An exposed strand edge poses a chemical problem: its backbone groups already hydrogen-bond with water, so a binder must replace those bonds while accommodating the greasy and charged side chains around them. The site here is such an edge, on a radical SAM protein from Turicimonas muris, and the binder is a 67-residue minibinder. All structures and binding effects below are inferred by computation, not observed.

The target, possibly one domain of the protein: LENLLKKRIGLIDGVVFSGGEPLTDPALYEAVQTAKKLGYKIGLHTAGMYPHQLREILPFLDWVGLDIKAPLLERDLYEKVVGKRVHIEKVEESLDDLLESGIPFEVRTTAHPDYLSEEQLLALAMQLKERGVREYALQIYREPPMHTQEHPLPRVGSDYPSNEVLKQLESSFDKFTLRRP

The starting binder: QRRSIEDAPAYEVEDPDTGRRVLVVRDYAALEDEDSIALVYTPEELAALDAAAQEEVDTVRNFFRNQ

This is the structural model for those sequences.
Amino acid sequence: LENLLKKRIGLIDGVVFSGGEPLTDPALYEAVQTAKKLGYKIGLHTAGMYPHQLREILPFLDWVGLDIKAPLLERDLYEKVVGKRVHIEKVEESLDDLLESGIPFEVRTTAHPDYLSEEQLLALAMQLKERGVREYALQIYREPPMHTQEHPLPRVGSDYPSNEVLKQLESSFDKFTLRRP
Amino acid sequence: QRRSIEDAPAYEVEDPDTGRRVLVVRDYAALEDEDSIALVYTPEELAALDAAAQEEVDTVRNFFRNQ
């Protein structure tokens, strides 16, 4: 990675660490430090399940996208959406660490009506607002490309979420973004 | 058709408003040489791709907004 980043000096301004949860990669810390020493701005996408690892790199981050999958009080739903066991308290810890850090970040939720009712979307939004989240994005589920191994859900209709719910989400945050397929 | 953004271990995104570029890294082990980097995508090319690509465009735009 270092040699590749050195060759791109003057061509790119930043590096975003993404993929299947960057905080699980033991090489992330060194990669972040290397990119920072080369003068890059550093972004991170994370599901927030590794707060200890997040804290180690937090001083180097310029922006974070934090995925929160379901209302934080609904453990069974959260695990259903993720497809595995989840220690939600770790997600809450990561959120609190980001809120205290002063680093710009956006919380994002991918929504499908089979998993998240409109009432659950509003409950999640209230939880995030009460904790002090200022920027929120709702990302409407899109079918994965055919080459992936994921089990696809039905396409989401234009009536989810309702315009009434969208207006409430817009009013709840300083910045609200809707991403539709 | 060009290679899917979902297949690339890394790719570059250019913000058309500022001309700034960001490298998005998905798989560190696959980044052993420059041939591992897929393509530089325009926002128009990314808008024709899946929701993950739309998120990456927004990431580039948010990434350089410090205020």
């Amino acid at each position: 990675l270092e040699n590749l980043l050195k060759k791109r000096i003057g061509l790119i301004d930043g590096v975003v660490f993404s993929g299947g949860e960057p905080l699980t990669d033991p090489a992330l810390y060194e990669a972040v430090q290397t990119a920072k020493k080369l003068g890059y701005k550093i972004g991170l996408h994370t599901a927030g399940m590794y707060p200890h690892q997040l804290r180690e790199i937090l001083p180097f981050l310029d922006w974070v996208g934090l995925d929160i999958k379901a209302p934080l009080l609904e453990r069974d739903l959260y695990e259903k959406v993720v497809g595995k066991r989840v220690h939600i308290e770790k997600v809450e810890e990561s959120l609190d660490d980001l809120l205290e850090s002063g680093i710009p970040f956006e919380v994002r939720t991918t929504a499908h009506p089979d998993y998240l009712s409109e009432e659950q979307l509003l409950a999640l939004a209230m939880q995030l607002k009460e904790r002090g989240v200022r920027e929120y994005a709702l990302q409407i589920y899109r079918e994965p490309p055919m080459h992936t191994q994921e089990h696809p859900l039905p396409r989401v209709g234009s009536d989810y979420p309702s315009n009434e719910v969208l207006k409430q989400l817009e009013s709840s945050f300083d910045k609200f973004t809707l991403r539709r397929p | 058709q060009r290679r899917s953004i979902e297949d690339a271990p890394a790719y570059e995104v250019e913000d058309p408003d500022t001309g700034r570029r960001v490298l998005v890294v998905r798989d560190y082990a696959a980044l052993e040489d420059e041939d591992s980097i897929a393509l530089v995508y325009t926002p128009e090319e990314l808008a024709a791709l899946d929701a993950a690509a739309q998120e990456e465009v927004d990431t580039v735009r948010n990434f350089f907004r410090n205020q």

Each candidate is made from the running best, initially the starting binder, and compared with it. Edits always refer to the binder, and target residues are marked as such.

Q: Binder L23 touches target I12 and pairs its backbone with target G14 and V16, while binder E55 forms a salt bridge with target R108 near D67. Does L23R+E55L give better predicted affinity than the running best has?

A: No, far poorer predicted affinity. The complex cannot be modelled reliably, so there are no new contacts to read. Placing a charge in a nonpolar spot or losing the salt bridge could each be responsible.

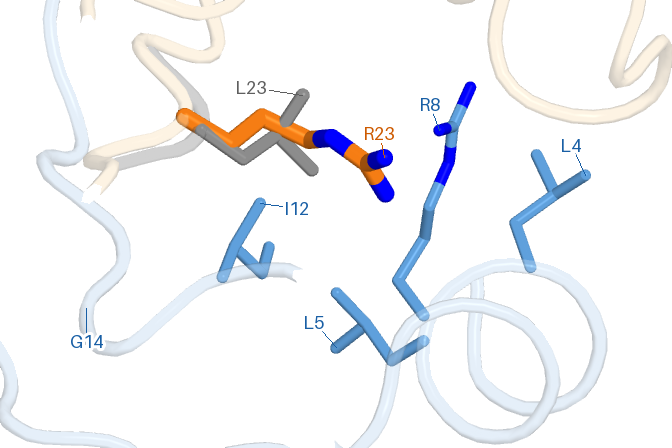
L23R near target L4, L5, R8, I12 and G14, with the old side chain gray, the new one orange and target residues blue. The close-ups each come from a single predicted structure, whose polar contacts are dashed; the discussion ignores those that don't recur across predictions.

Q: Binder Y28, in a loop, rests against target F17, D25 and L28. Could you assess whether Y28L makes a better or a worse predicted binder?

A: A better predicted binder, and the new running best. The leucine lies against target D25, A27 and A31. A smaller, branched side chain probably fits this helix surface more comfortably than a flat ring.

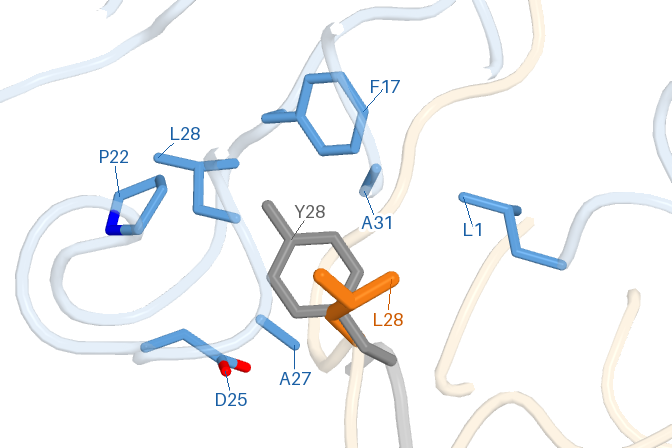
Y28L among target F17, D25, A27, L28 and A31.

Q: Binder loop residue I37 touches target L4, while binder L49, in the first helix, has no steady partner. Is I37L+L49S worth pursuing for binding?

A: Not for binding; the prediction is essentially unchanged, and the edits are dropped. Binder L37 still touches target L4, and binder S49 gains a backbone hydrogen bond with target R142. Binder E55 loses its bridge to target R108, so gains and losses may cancel.

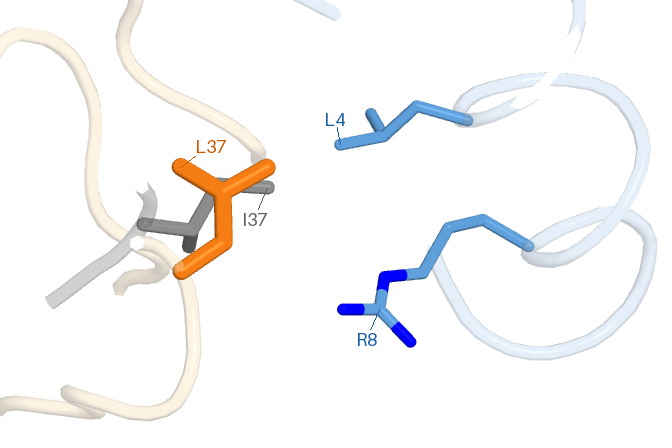
I37L beside target L4 and R8.

Q: In the binder's second helix, E56 grazes target S18 and H45, and F63 lies on target G14, K41, I42, G43 and W63. Does E56I+F63M improve predicted affinity?

A: Yes, far better predicted affinity, and both edits carry forward. The isoleucine only brushes target H45, while the methionine trades target W63 for V16 and keeps the other contacts. Removing a poorly paired charge may help, as may a flexible chain that settles against the strands, but neither edit is tested alone.

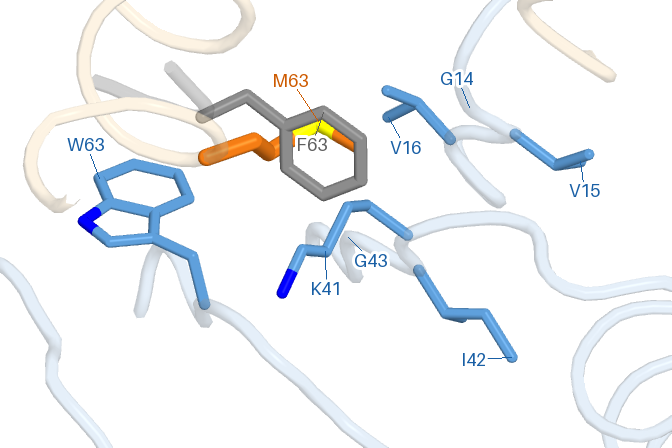
F63M among target G14, V16, K41, I42, G43 and W63.

Q: Binder A47, in the first helix, makes no lasting target contact. Is A47E expected to make a better or a worse binder?

A: Neither; predicted binding stays comparable, and the running best stands. The glutamate forms a salt bridge and a backbone hydrogen bond with target R142, but binder D50 loses its own bridge to that arginine. One acid apparently just replaces another.

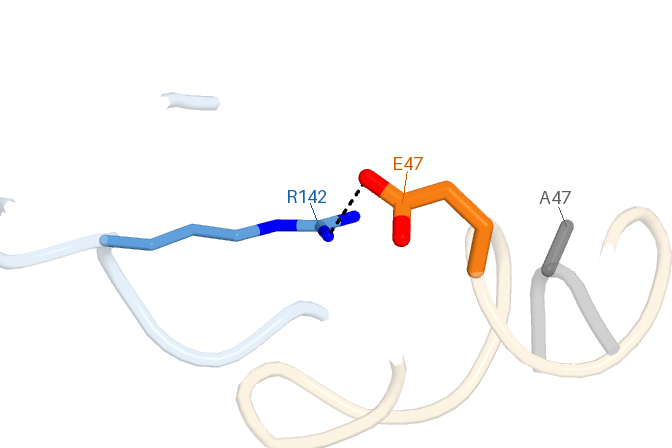
A47E beside target R142.

Q: Binder loop residue D50 forms a salt bridge with target R142. Is D50T worth pursuing for binding?

A: Not for binding, which is predicted to stay about level, so the edit is set aside. The threonine only skims target P145, while binder R20 gains a bridge to target D13. The lost charge pair may be worth little, or the new one may offset it.

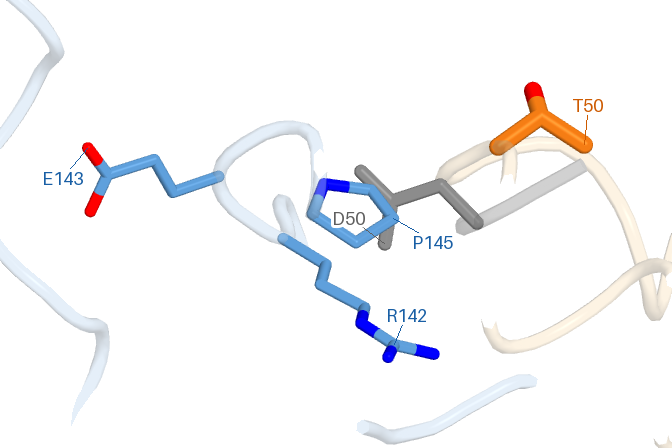
D50T near target R142, E143 and P145.

Q: Binder R65, in the tail, pairs with target E135 and sits near the like charge of target K175. Does R65K give better computed affinity?

A: No, poorer computed affinity. The lysine remains near target K175 but misses E135. Arginine's longer reach and broader charged group probably secure an attraction that offsets the neighboring repulsion.

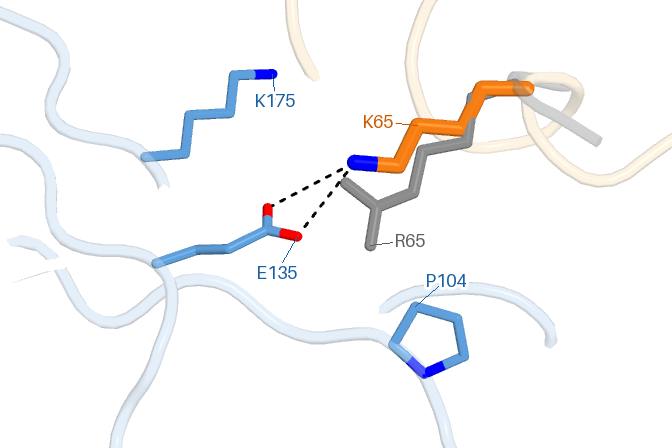
R65K near target P104, E135 and K175.

Q: Binder S36 and A52, in loops, and A48, in the first helix, have no steady partners, while binder D50 pairs with target R142. Would you expect S36D+A48E+D50T+A52E to make a better or a worse binder?

A: A better predicted binder, so all four edits join the running best. Binder E48 and T50 just graze target P145, and binder D36 and E52 find no lasting contact. These contacts do not explain the gain. Added negative charge might suit the target's basic residues at a distance; D50T alone makes little difference.

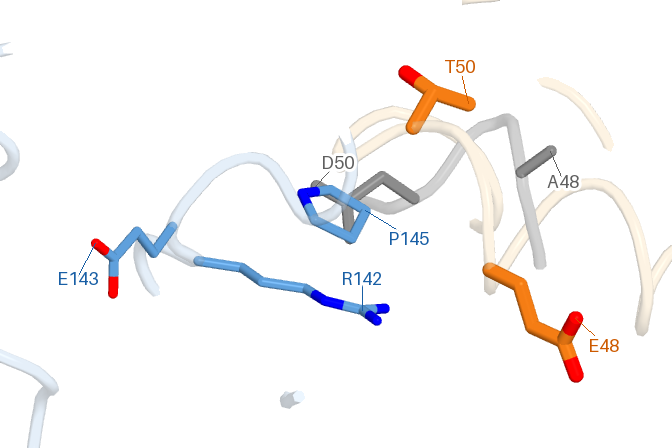
D50T and A48E near target R142, E143 and P145.

Q: Binder R3, in the opening loop, has no regular contact with the target. Is R3Q worth pursuing for binding?

A: Not for binding; the prediction hardly moves, and arginine stays. Glutamine finds no partner either, as might be expected outside the interface.

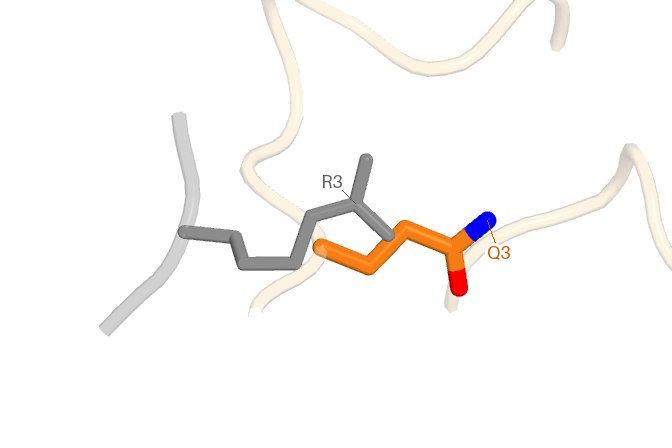
R3Q, with the old binder laid onto the new pose and no target residue close enough to draw.

Q: Binder R20, on the second strand, leans on target D13 and forms a salt bridge with it. Does R20H give better modelled affinity than the running best has?

A: No, about equal modelled affinity, and the edit is not kept. Histidine still touches target D13 and now hydrogen-bonds to it, suggesting that a polar partner suffices without a full charge.

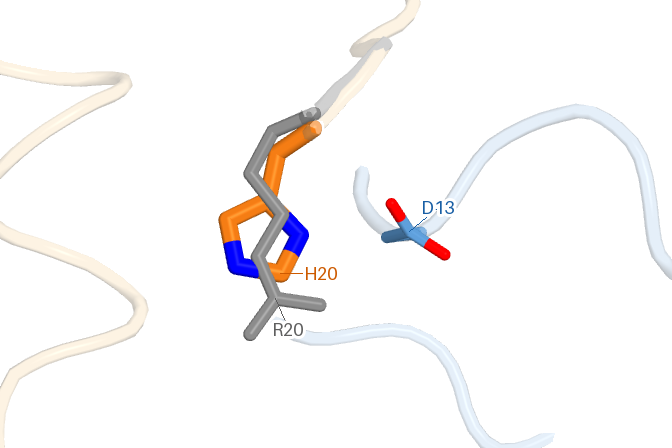
R20H beside target D13.

Q: Binder V25, on the same strand, pairs its backbone with target V16 and S18 and touches target F17. Could you judge whether V25Y makes a better or a worse predicted binder?

A: A worse predicted binder. Tyrosine keeps those contacts and adds target L1, L4 and V15, but binder D27 now sits near the like charge of target D25. The bulky ring may shift the adjoining loop at a cost that the extra contact cannot repay.

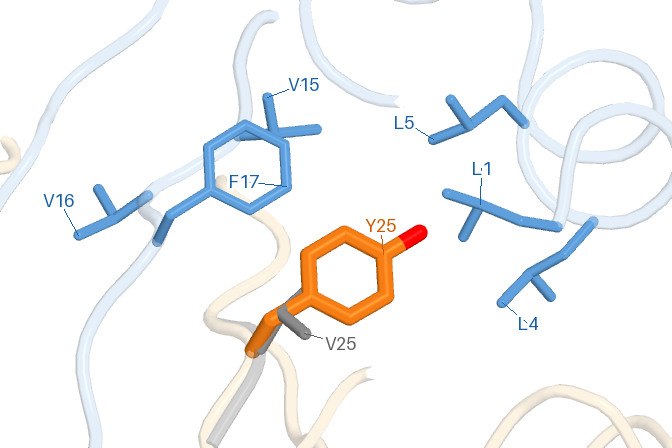
V25Y among target L1, L4, V15, V16 and F17.

Q: Binder L28 nestles against target D25, A27, L28 and A31. Is the L28Y variant worth pursuing for binding?

A: No, it is predicted to bind worse. The restored tyrosine touches target L1 and D25 and gives up the helix residues. This agrees with the earlier swap in the opposite direction: leucine seems to match that surface better.

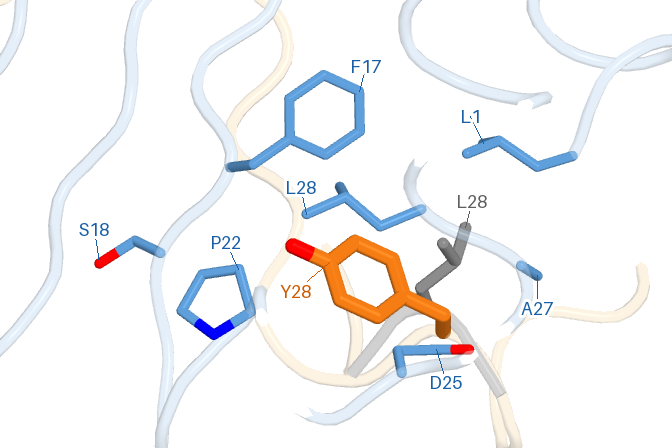
L28Y near target L1, F17, D25, A27 and L28.

Q: Binder F64, at the end of the second helix, covers target D13 and K41. Does F64R give better predicted affinity?

A: No, poorer predicted affinity. Arginine forms a salt bridge with target D13 but leaves K41, and binder R21 loses a hydrogen bond to target D13. The new charge pair probably cannot make up for the ring's packing, especially with a lysine nearby.

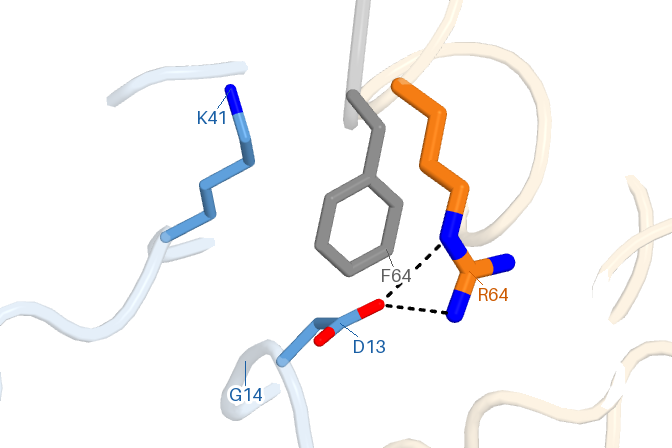
F64R beside target D13, G14 and K41.

Q: Binder V25 pairs with the target strand and touches its F17, while binder N62, in the second helix, touches target W63 and hydrogen-bonds to target K175. Is V25F+N62Y expected to make a better or a worse binder?

A: A worse binder, by prediction. Both positions keep their hydrogen bonds; the phenylalanine adds target L1 and V15, and the tyrosine lies along target W63 and K175. Binder D27 again approaches target D25. The resemblance to V25Y casts suspicion on the ring at position 25, though N62Y may contribute.

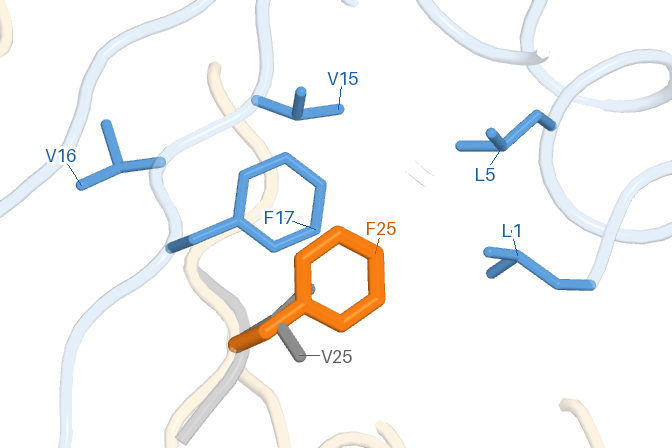
V25F among target L1, L5, V15, V16 and F17.

Q: Binder loop residue R26 skims target S18, G19 and G20. Binder Q54, in the second helix, touches target R179 and hydrogen-bonds to the backbone of target R180. Is R26H+Q54P worth pursuing for binding?

A: Not for binding; it is computed to be about the same, and neither edit is kept. Histidine skims the same residues, and proline retains target R179 without the hydrogen bond. Proline may be tolerated because it sits at the start of the helix.

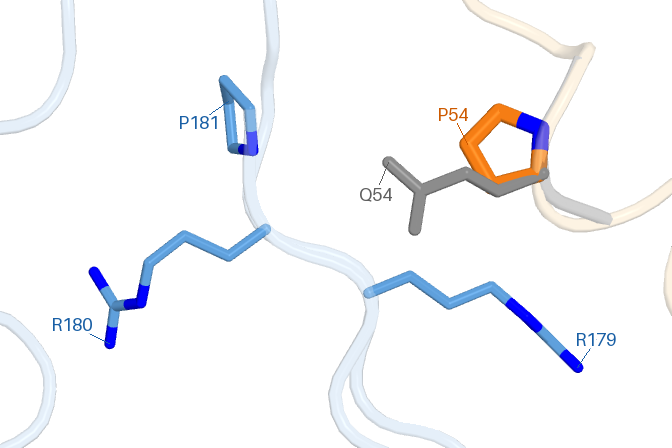
Q54P beside target R179, R180 and P181.

Q: Binder E6 grazes target H147, binder R20 pairs with target D13, binder R26 skims target S18 to G20, and binder L28 rests on target D25, A27, L28 and A31. Does E6L+R20Y+R26G+L28V improve predicted affinity?

A: No, far poorer predicted affinity. The tyrosine touches target D13 without a salt bridge, the glycine makes only faint contact, and the valine has no steady partner. Binder L6 now lies on target L1 and A27, and binder I5 on target F17 and D25. This suggests a rearranged interface, perhaps because valine is too short or glycine loosens the loop, but no single edit can be blamed.

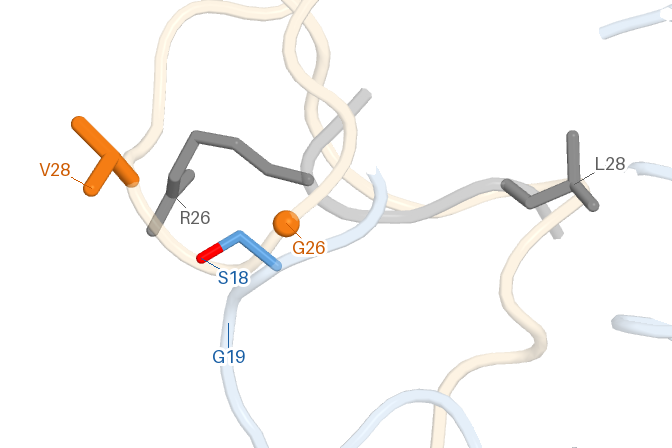
L28V and R26G near target S18 and G19, with the old binder laid onto the new pose.

Q: Binder strand residue R21 touches target I12 and bonds to D13, and binder L28 sits on target D25, A27, L28 and A31. Binder E55 hydrogen-bonds to target Q139 and touches R179, while binder I56 meets target H45. Could you assess whether R21Q+L28Y+E55M+I56V makes a better or a worse predicted binder?

A: A worse predicted binder. Glutamine preserves the strand contacts, tyrosine exchanges target L28 for L1, methionine adds target R108 but loses the hydrogen bond, and valine scarcely reaches target H45. L28Y is unfavorable alone and plausibly contributes; the other effects cannot be separated.

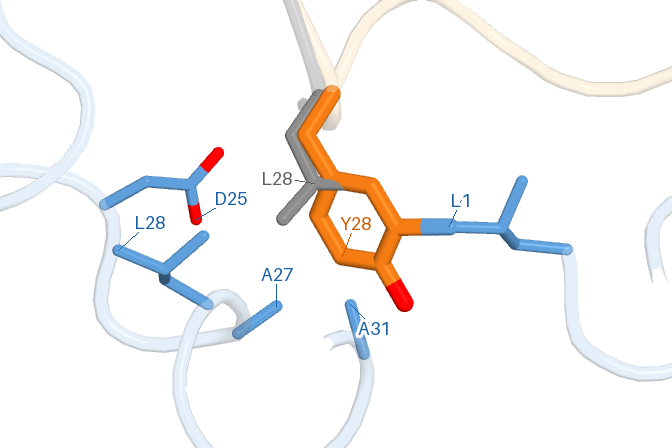
L28Y among target L1, D25, A27, L28 and A31.

The overall best carries Y28L+S36D+A48E+D50T+A52E+E56I+F63M. It is predicted to bind far better than the starting binder, and its interface is modelled with confidence.

Its sequence: QRRSIEDAPAYEVEDPDTGRRVLVVRDLAALEDEDDIALVYTPEELAELTAEAQEIVDTVRNMFRNQ

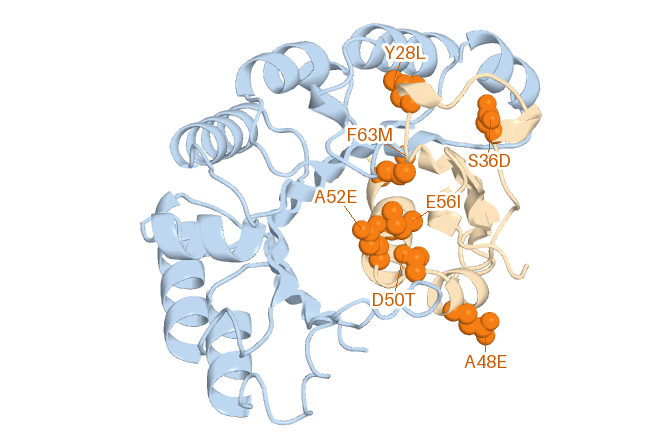
The whole final complex, with the target pale blue, the binder pale orange and side chains that differ from the start as orange spheres.

The predictions favor a binder whose strand, through positions 21, 23 and 25, pairs backbone to backbone with target D13, G14, V16 and S18. They prefer compact valine at binder position 25 and leucine at 28, against target A27 and A31. In the binder's second helix, they favor I56 and M63 as a pair, facing target H45 and the strands around V16 and K41, followed by F64 on target K41 and R65 reaching target E135. Binder D58, T59 and N62 add polar links to target R179, H45 and K175, though none is tested alone. Binder position 20 accepts arginine or histidine, and extra acids at the rim are favored as a group, for uncertain reasons.

The predictions argue against aromatic rings at binder positions 25 and 28, arginine at 64, lysine at 65, and the combination L23R+E55L. On this target, they reward side chains that fit their site more consistently than added bulk or another salt bridge.